Side-chain replacements in a minibinder against a ClpX-type ZB domain-containing protein

The target is a ClpX-type ZB domain-containing protein from a Phycisphaerales bacterium.

Target sequence: MHDETSTGNDFFRCDFCLRGWREELPMVEGHKGSLICMECLTDACREVVIQRAGIAHEEITACTLCLQHRESQYWQRADYDHDAPGAPDLAQAQLSPAAICEQCIIQCAGMMEKDPDTNWVRPG

Starting binder: SLRRRIRGMTFSELKNLFKEVNRAKRVARERVAAGIDVGANQRRIAELDASIALIVEQAKKVQ

Every structure and binding outcome here comes from prediction, and none from measurement.

1. V56T/A59F ranks about level with the starting binder, which remains the template for further replacements. In binder helix 3, T56 trades valine's contact with target F11 for target T7 and G8, hydrogen bonding to the T7 backbone. F59 reaches target F12 as well as F11. Elsewhere, binder S12 loses its hydrogen bond to target E29, so gains and losses may cancel.

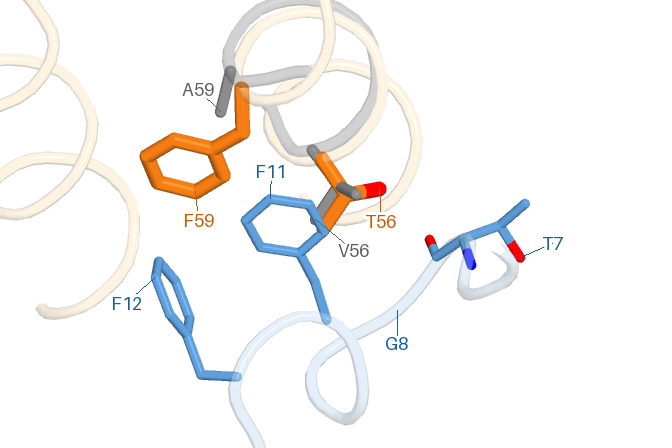
V56T/A59F beside target T7, G8, F11 and F12, with old side chains gray, new ones orange and target residues blue. Only one of the repeated predictions is pictured each time, with dashes for its possible hydrogen bonds; the text counts only contacts that most of the models share.

2. K19N is a large predicted loss. In helix 2 of the template, K19 lies against target W21 and forms a salt bridge with target D117. The mutant cannot be placed reliably, but short, neutral asparagine probably supplies neither the aliphatic stem nor the charge.

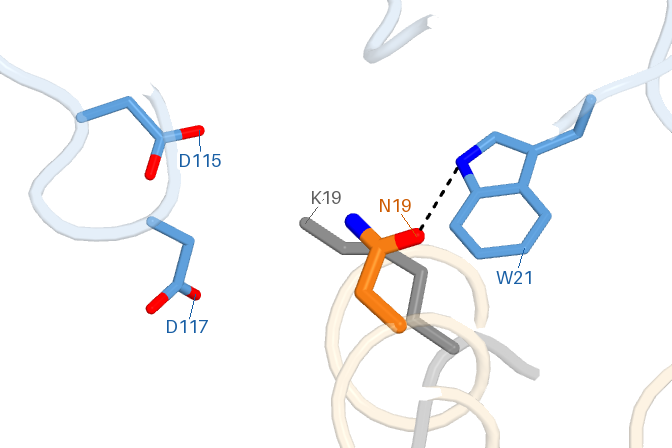
K19N with target W21, D115 and D117.

3. R23Y leaves predicted affinity about unchanged and is not kept. Binder R23, in helix 2, pairs with the carboxylates of target E23 and D117, whereas tyrosine simply rests against E23. Those salt bridges appear dispensable, or the ring's packing compensates for them.

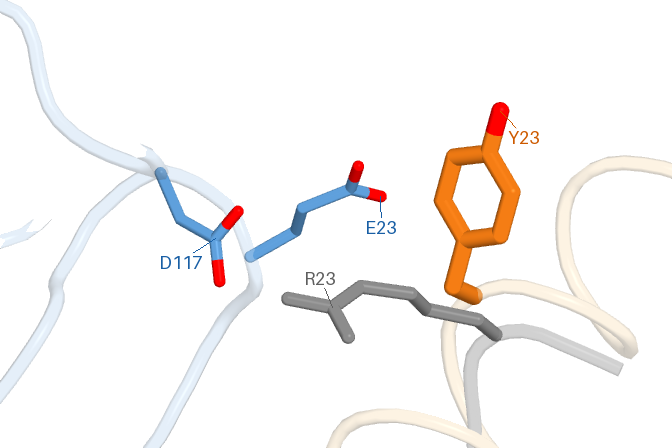
R23Y near target E23 and D117.

4. R26H ranks worse. One turn further along helix 2, binder R26 lies along target E23 and forms a salt bridge with it. The mutant's binding mode is uncertain, so either the lost charge or a poor fit of the imidazole could be responsible.

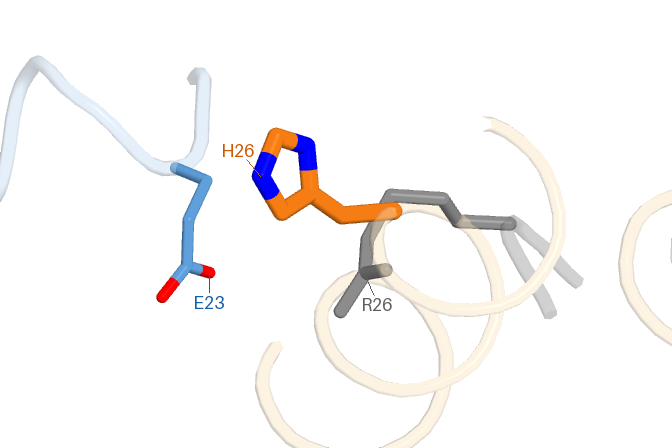
R26H beside target E23.

5. F18K/R23N is predicted to destabilize the complex severely. Binder F18, in helix 2, nestles among target G8, N9, F12 and W21, while binder R23 pairs with target E23 and D117. No dependable arrangement emerges for the mutant. A charged lysine in that partly aromatic site is a plausible cost, although the pair does not separate the replacements.

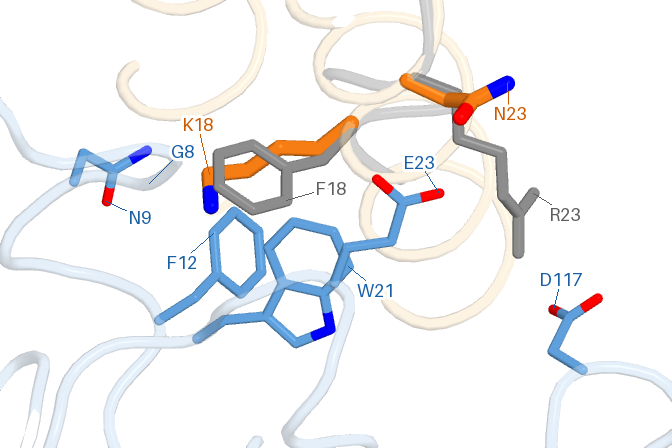
F18K/R23N overlaid on the template's pose, with target G8, N9, F12, W21, E23 and D117.

6. With K60I, predicted affinity is lower. Lysine and isoleucine both touch target F11 from helix 3, so the contacts do not explain the difference.

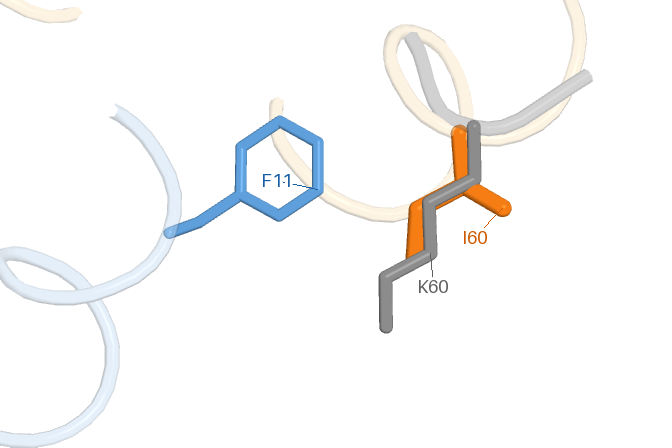
K60I next to target F11.

7. N22K/K25R ranks far worse. In helix 2, binder N22 hydrogen bonds to the backbone of target T7 and leans on target W21, while binder K25 only grazes target S6. The mutant has no trustworthy pose. Losing the backbone bond may matter, but neither replacement can be singled out.

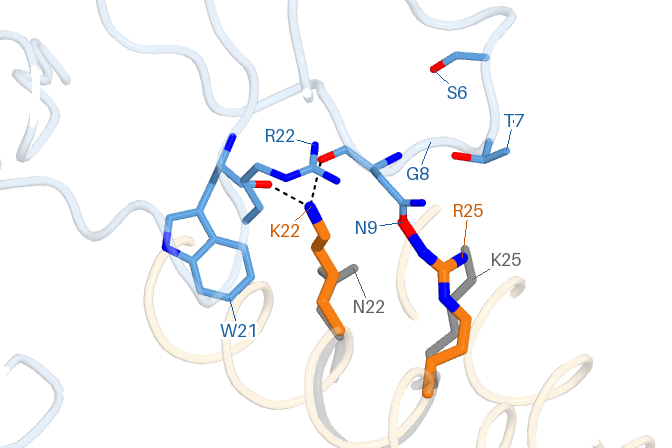
N22K/K25R with target S6 through N9, W21 and R22.

8. V56F lowers predicted affinity sharply. The template's compact valine sits against target F11, and with phenylalanine the binder's placement becomes uncertain. Since similarly sized threonine is tolerated in mutant 1, the ring is probably too bulky for this spot.

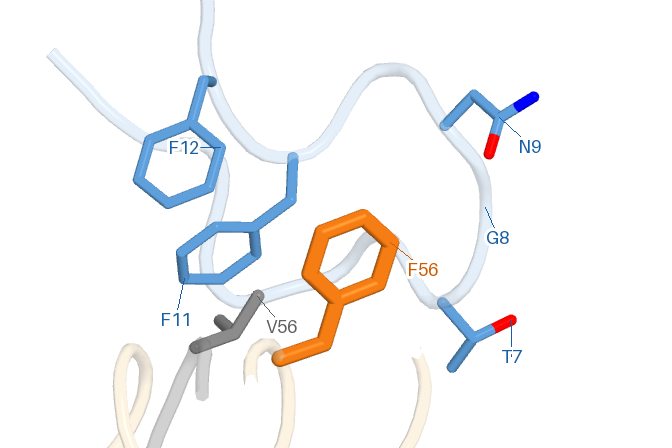
V56F among target T7, G8, N9, F11 and F12.

9. F18S brings a large predicted loss. The complex is not modelled with confidence, but serine is too small to span target G8, N9, F12 and W21 as phenylalanine does. This single replacement agrees with mutant 5 and suggests that the binder's ring is an anchor.

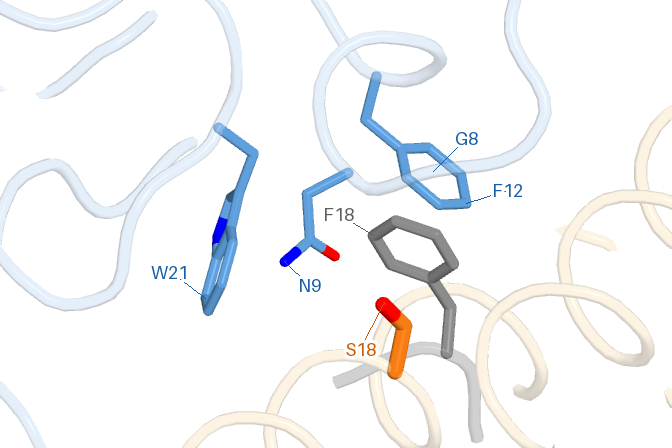
F18S with target G8, N9, F12 and W21.

10. K60F is predicted to destabilize the complex. Binder K60 contacts target F11, but a ring in its place yields no reliable pose. Both isoleucine and phenylalanine fall short here, suggesting that lysine's flexibility or charge suits the target's acidic N-terminal loop.

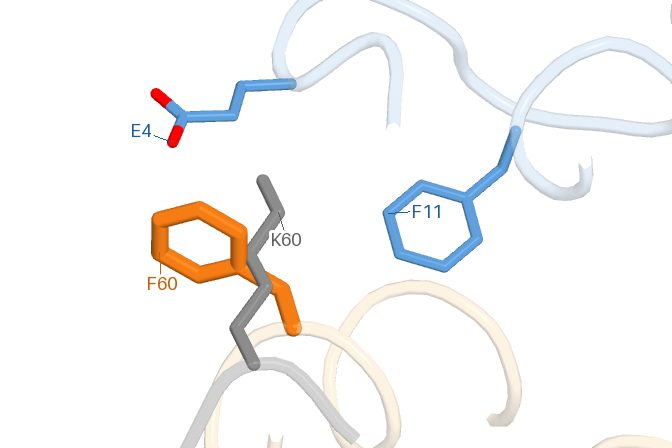
K60F near target E4 and F11.

11. R26T makes little difference to the ranking, and the template stays. Threonine gives up the salt bridge to target E23 and finds no lasting contact instead. The bridge therefore seems optional, and the loss with R26H more likely reflects something particular to histidine.

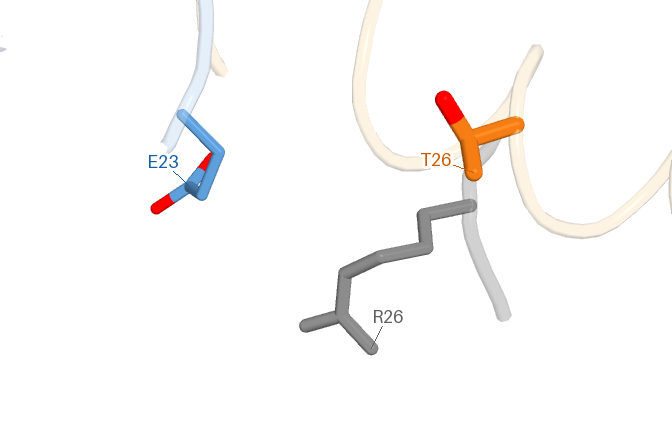
R26T beside target E23.

12. N22R/K25Q is a large predicted gain and becomes the template. Binder R22 keeps the contact with target W21, lies along target N9, and hydrogen bonds to the backbone of N9 instead of T7. Binder Q25 just brushes target N9, and binder V56 picks up target G8. Arginine's long stem and multiple hydrogen-bond donors may suit this mix of ring and exposed backbone. Mutant 7, with lysine here, also differs at position 25, so the credit stays with the pair.

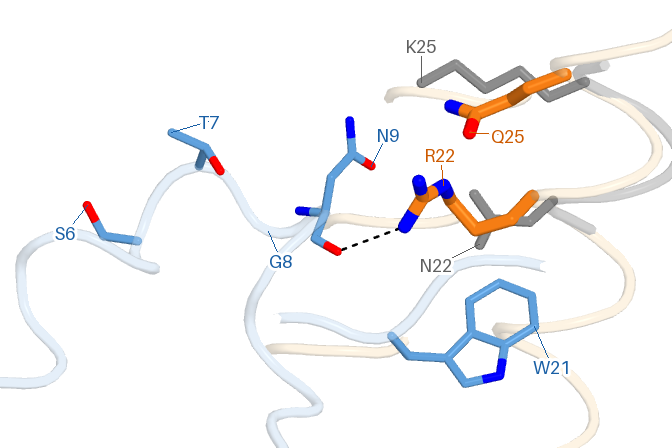
N22R/K25Q with target S6 through N9 and W21.

13. A59M is predicted to stabilize the complex greatly and is carried into the template. Alanine touches only target F11, while methionine extends to target F12 too, plausibly filling space beside both rings. Elsewhere, binder K15 gains a salt bridge to target E29 as binder S12 loses its hydrogen bond there, and binder R22 adds a bond to the target W21 backbone. F59 reaches the same rings in mutant 1 without benefit, perhaps because it is more rigid or because V56T offsets it.

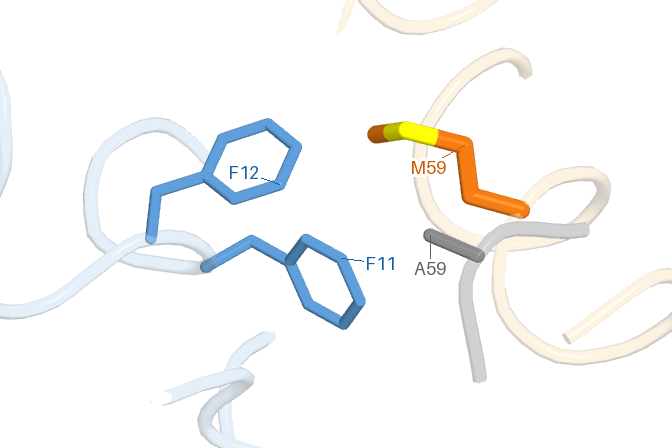
A59M against target F11 and F12.

14. R22Y ranks far worse than the new template. Tyrosine still touches target N9 and W21 and adds target R22 and E23, but the hydrogen bonds to the N9 and W21 backbone disappear. Those bonds seem to outweigh both the extra packing and any repulsion between binder R22 and nearby target R22.

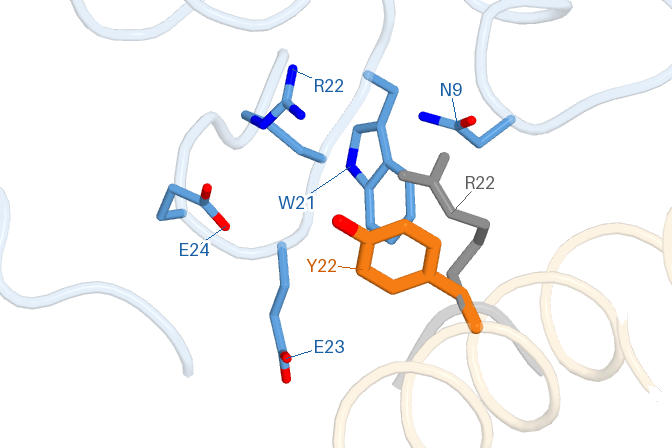
R22Y with target N9, W21, R22, E23 and E24.

15. Predicted affinity is lower for K15R/Q63V. In helix 2, arginine retains lysine's contact with target F12 and its salt bridge with target E29. At the binder's C terminus, valine skims target H2 much as glutamine does. These unchanged contacts leave the loss unexplained.

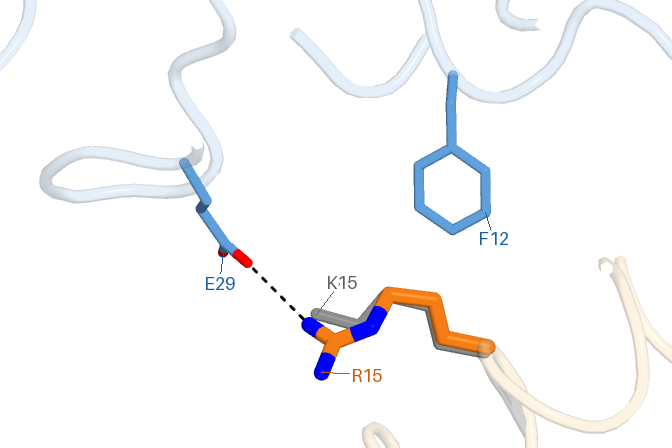
K15R beside target F12 and E29.

16. R26K/V56M gives a steep predicted loss. In the template, binder R26 pairs with target E23, and binder V56 fits against target T7, G8 and F11. The mutant's geometry is unresolved. Crowding by methionine would be consistent with V56F, though a contribution from K26 cannot be excluded.

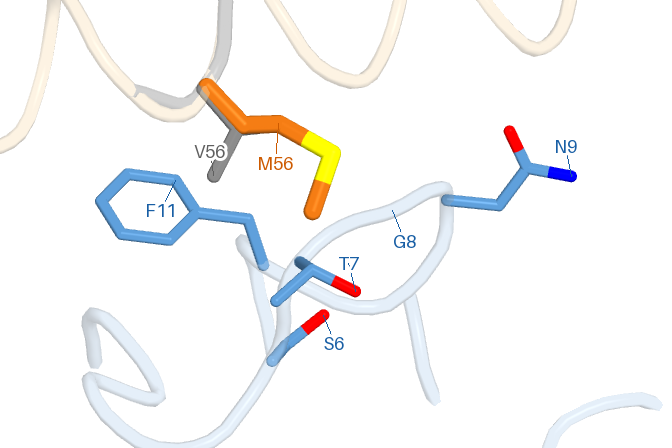
V56M overlaid on the template's pose, with target S6 through N9 and F11.

17. Q25E/K60L is predicted to destabilize the complex strongly. In the template, Q25 now hydrogen bonds to target N9, while K60 bonds to the backbone of target E4 and S6 and touches E4 and F11. The mutant cannot be positioned with confidence. Leucine's side chain cannot donate those bonds, and glutamate adds negative charge near an acidic target, so either could contribute.

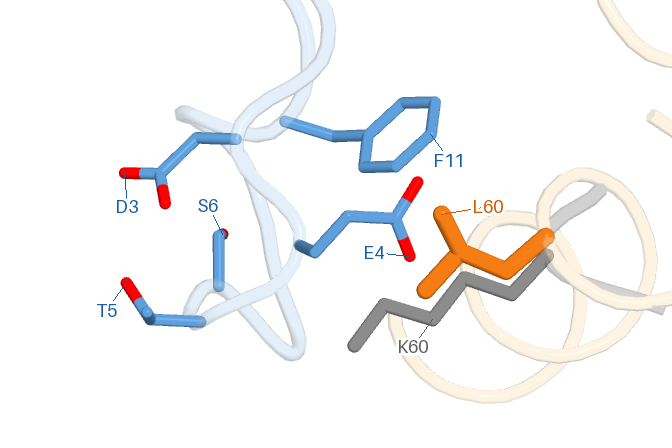
K60L overlaid on the template's pose, with target D3 through S6 and F11.

18. R23T/M59L ranks about the same as the template and is not adopted. Threonine stays against target E23, with a hydrogen bond replacing the salt bridge. Leucine contacts target F11 and F12 as methionine does, suggesting that another sizeable aliphatic side chain can serve here.

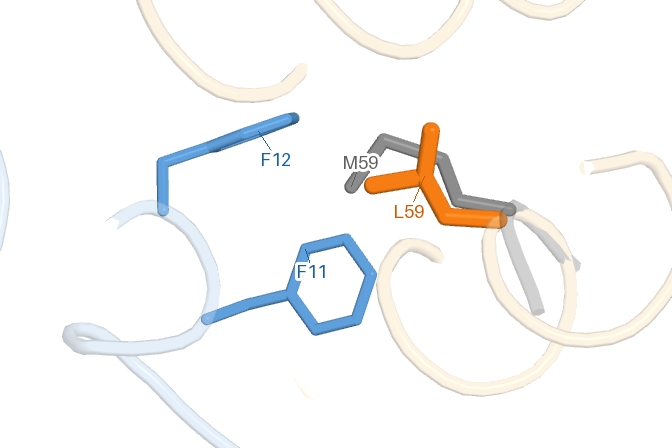
M59L against target F11 and F12.

The best design is mutant 13, which carries N22R/K25Q/A59M, ranks far better than the start and has a confidently predicted interface.

Final binder: SLRRRIRGMTFSELKNLFKEVRRAQRVARERVAAGIDVGANQRRIAELDASIALIVEQMKKVQ

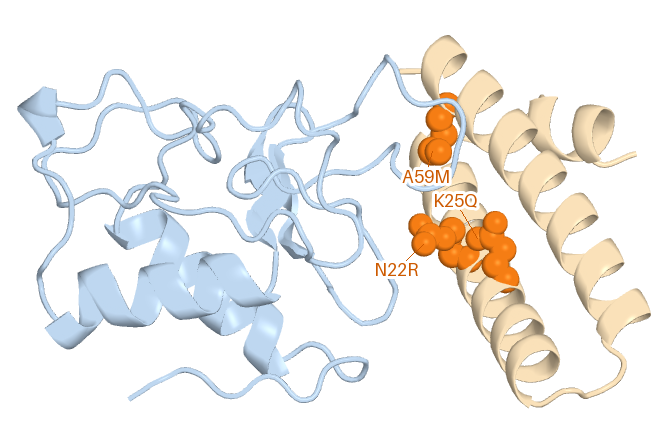
The whole final complex, with the target pale blue, the binder pale orange and the side chains of N22R/K25Q/A59M as orange spheres.

The predictions favor a binder that covers target F11, F12 and W21 with helices 2 and 3 and hydrogen bonds to the neighboring loop backbone. On binder helix 2, they favor phenylalanine at 18, lysine at 19, and arginine at 22 together with glutamine at 25. Lysine at 15 pairs with target E29 and is best retained, though it is never varied alone. On binder helix 3, they favor compact valine at 56, methionine or perhaps leucine at 59, and lysine at 60 to reach the target's N-terminal backbone.

Binder positions 23 and 26, facing target E23, are more forgiving, and each can give up its salt bridge at little predicted cost, although histidine at 26 ranks worse. The other replacements the predictions disfavor in the binder are small polar or charged residues at 18, asparagine at 19, tyrosine at 22, bulk at 56 and hydrophobic residues at 60.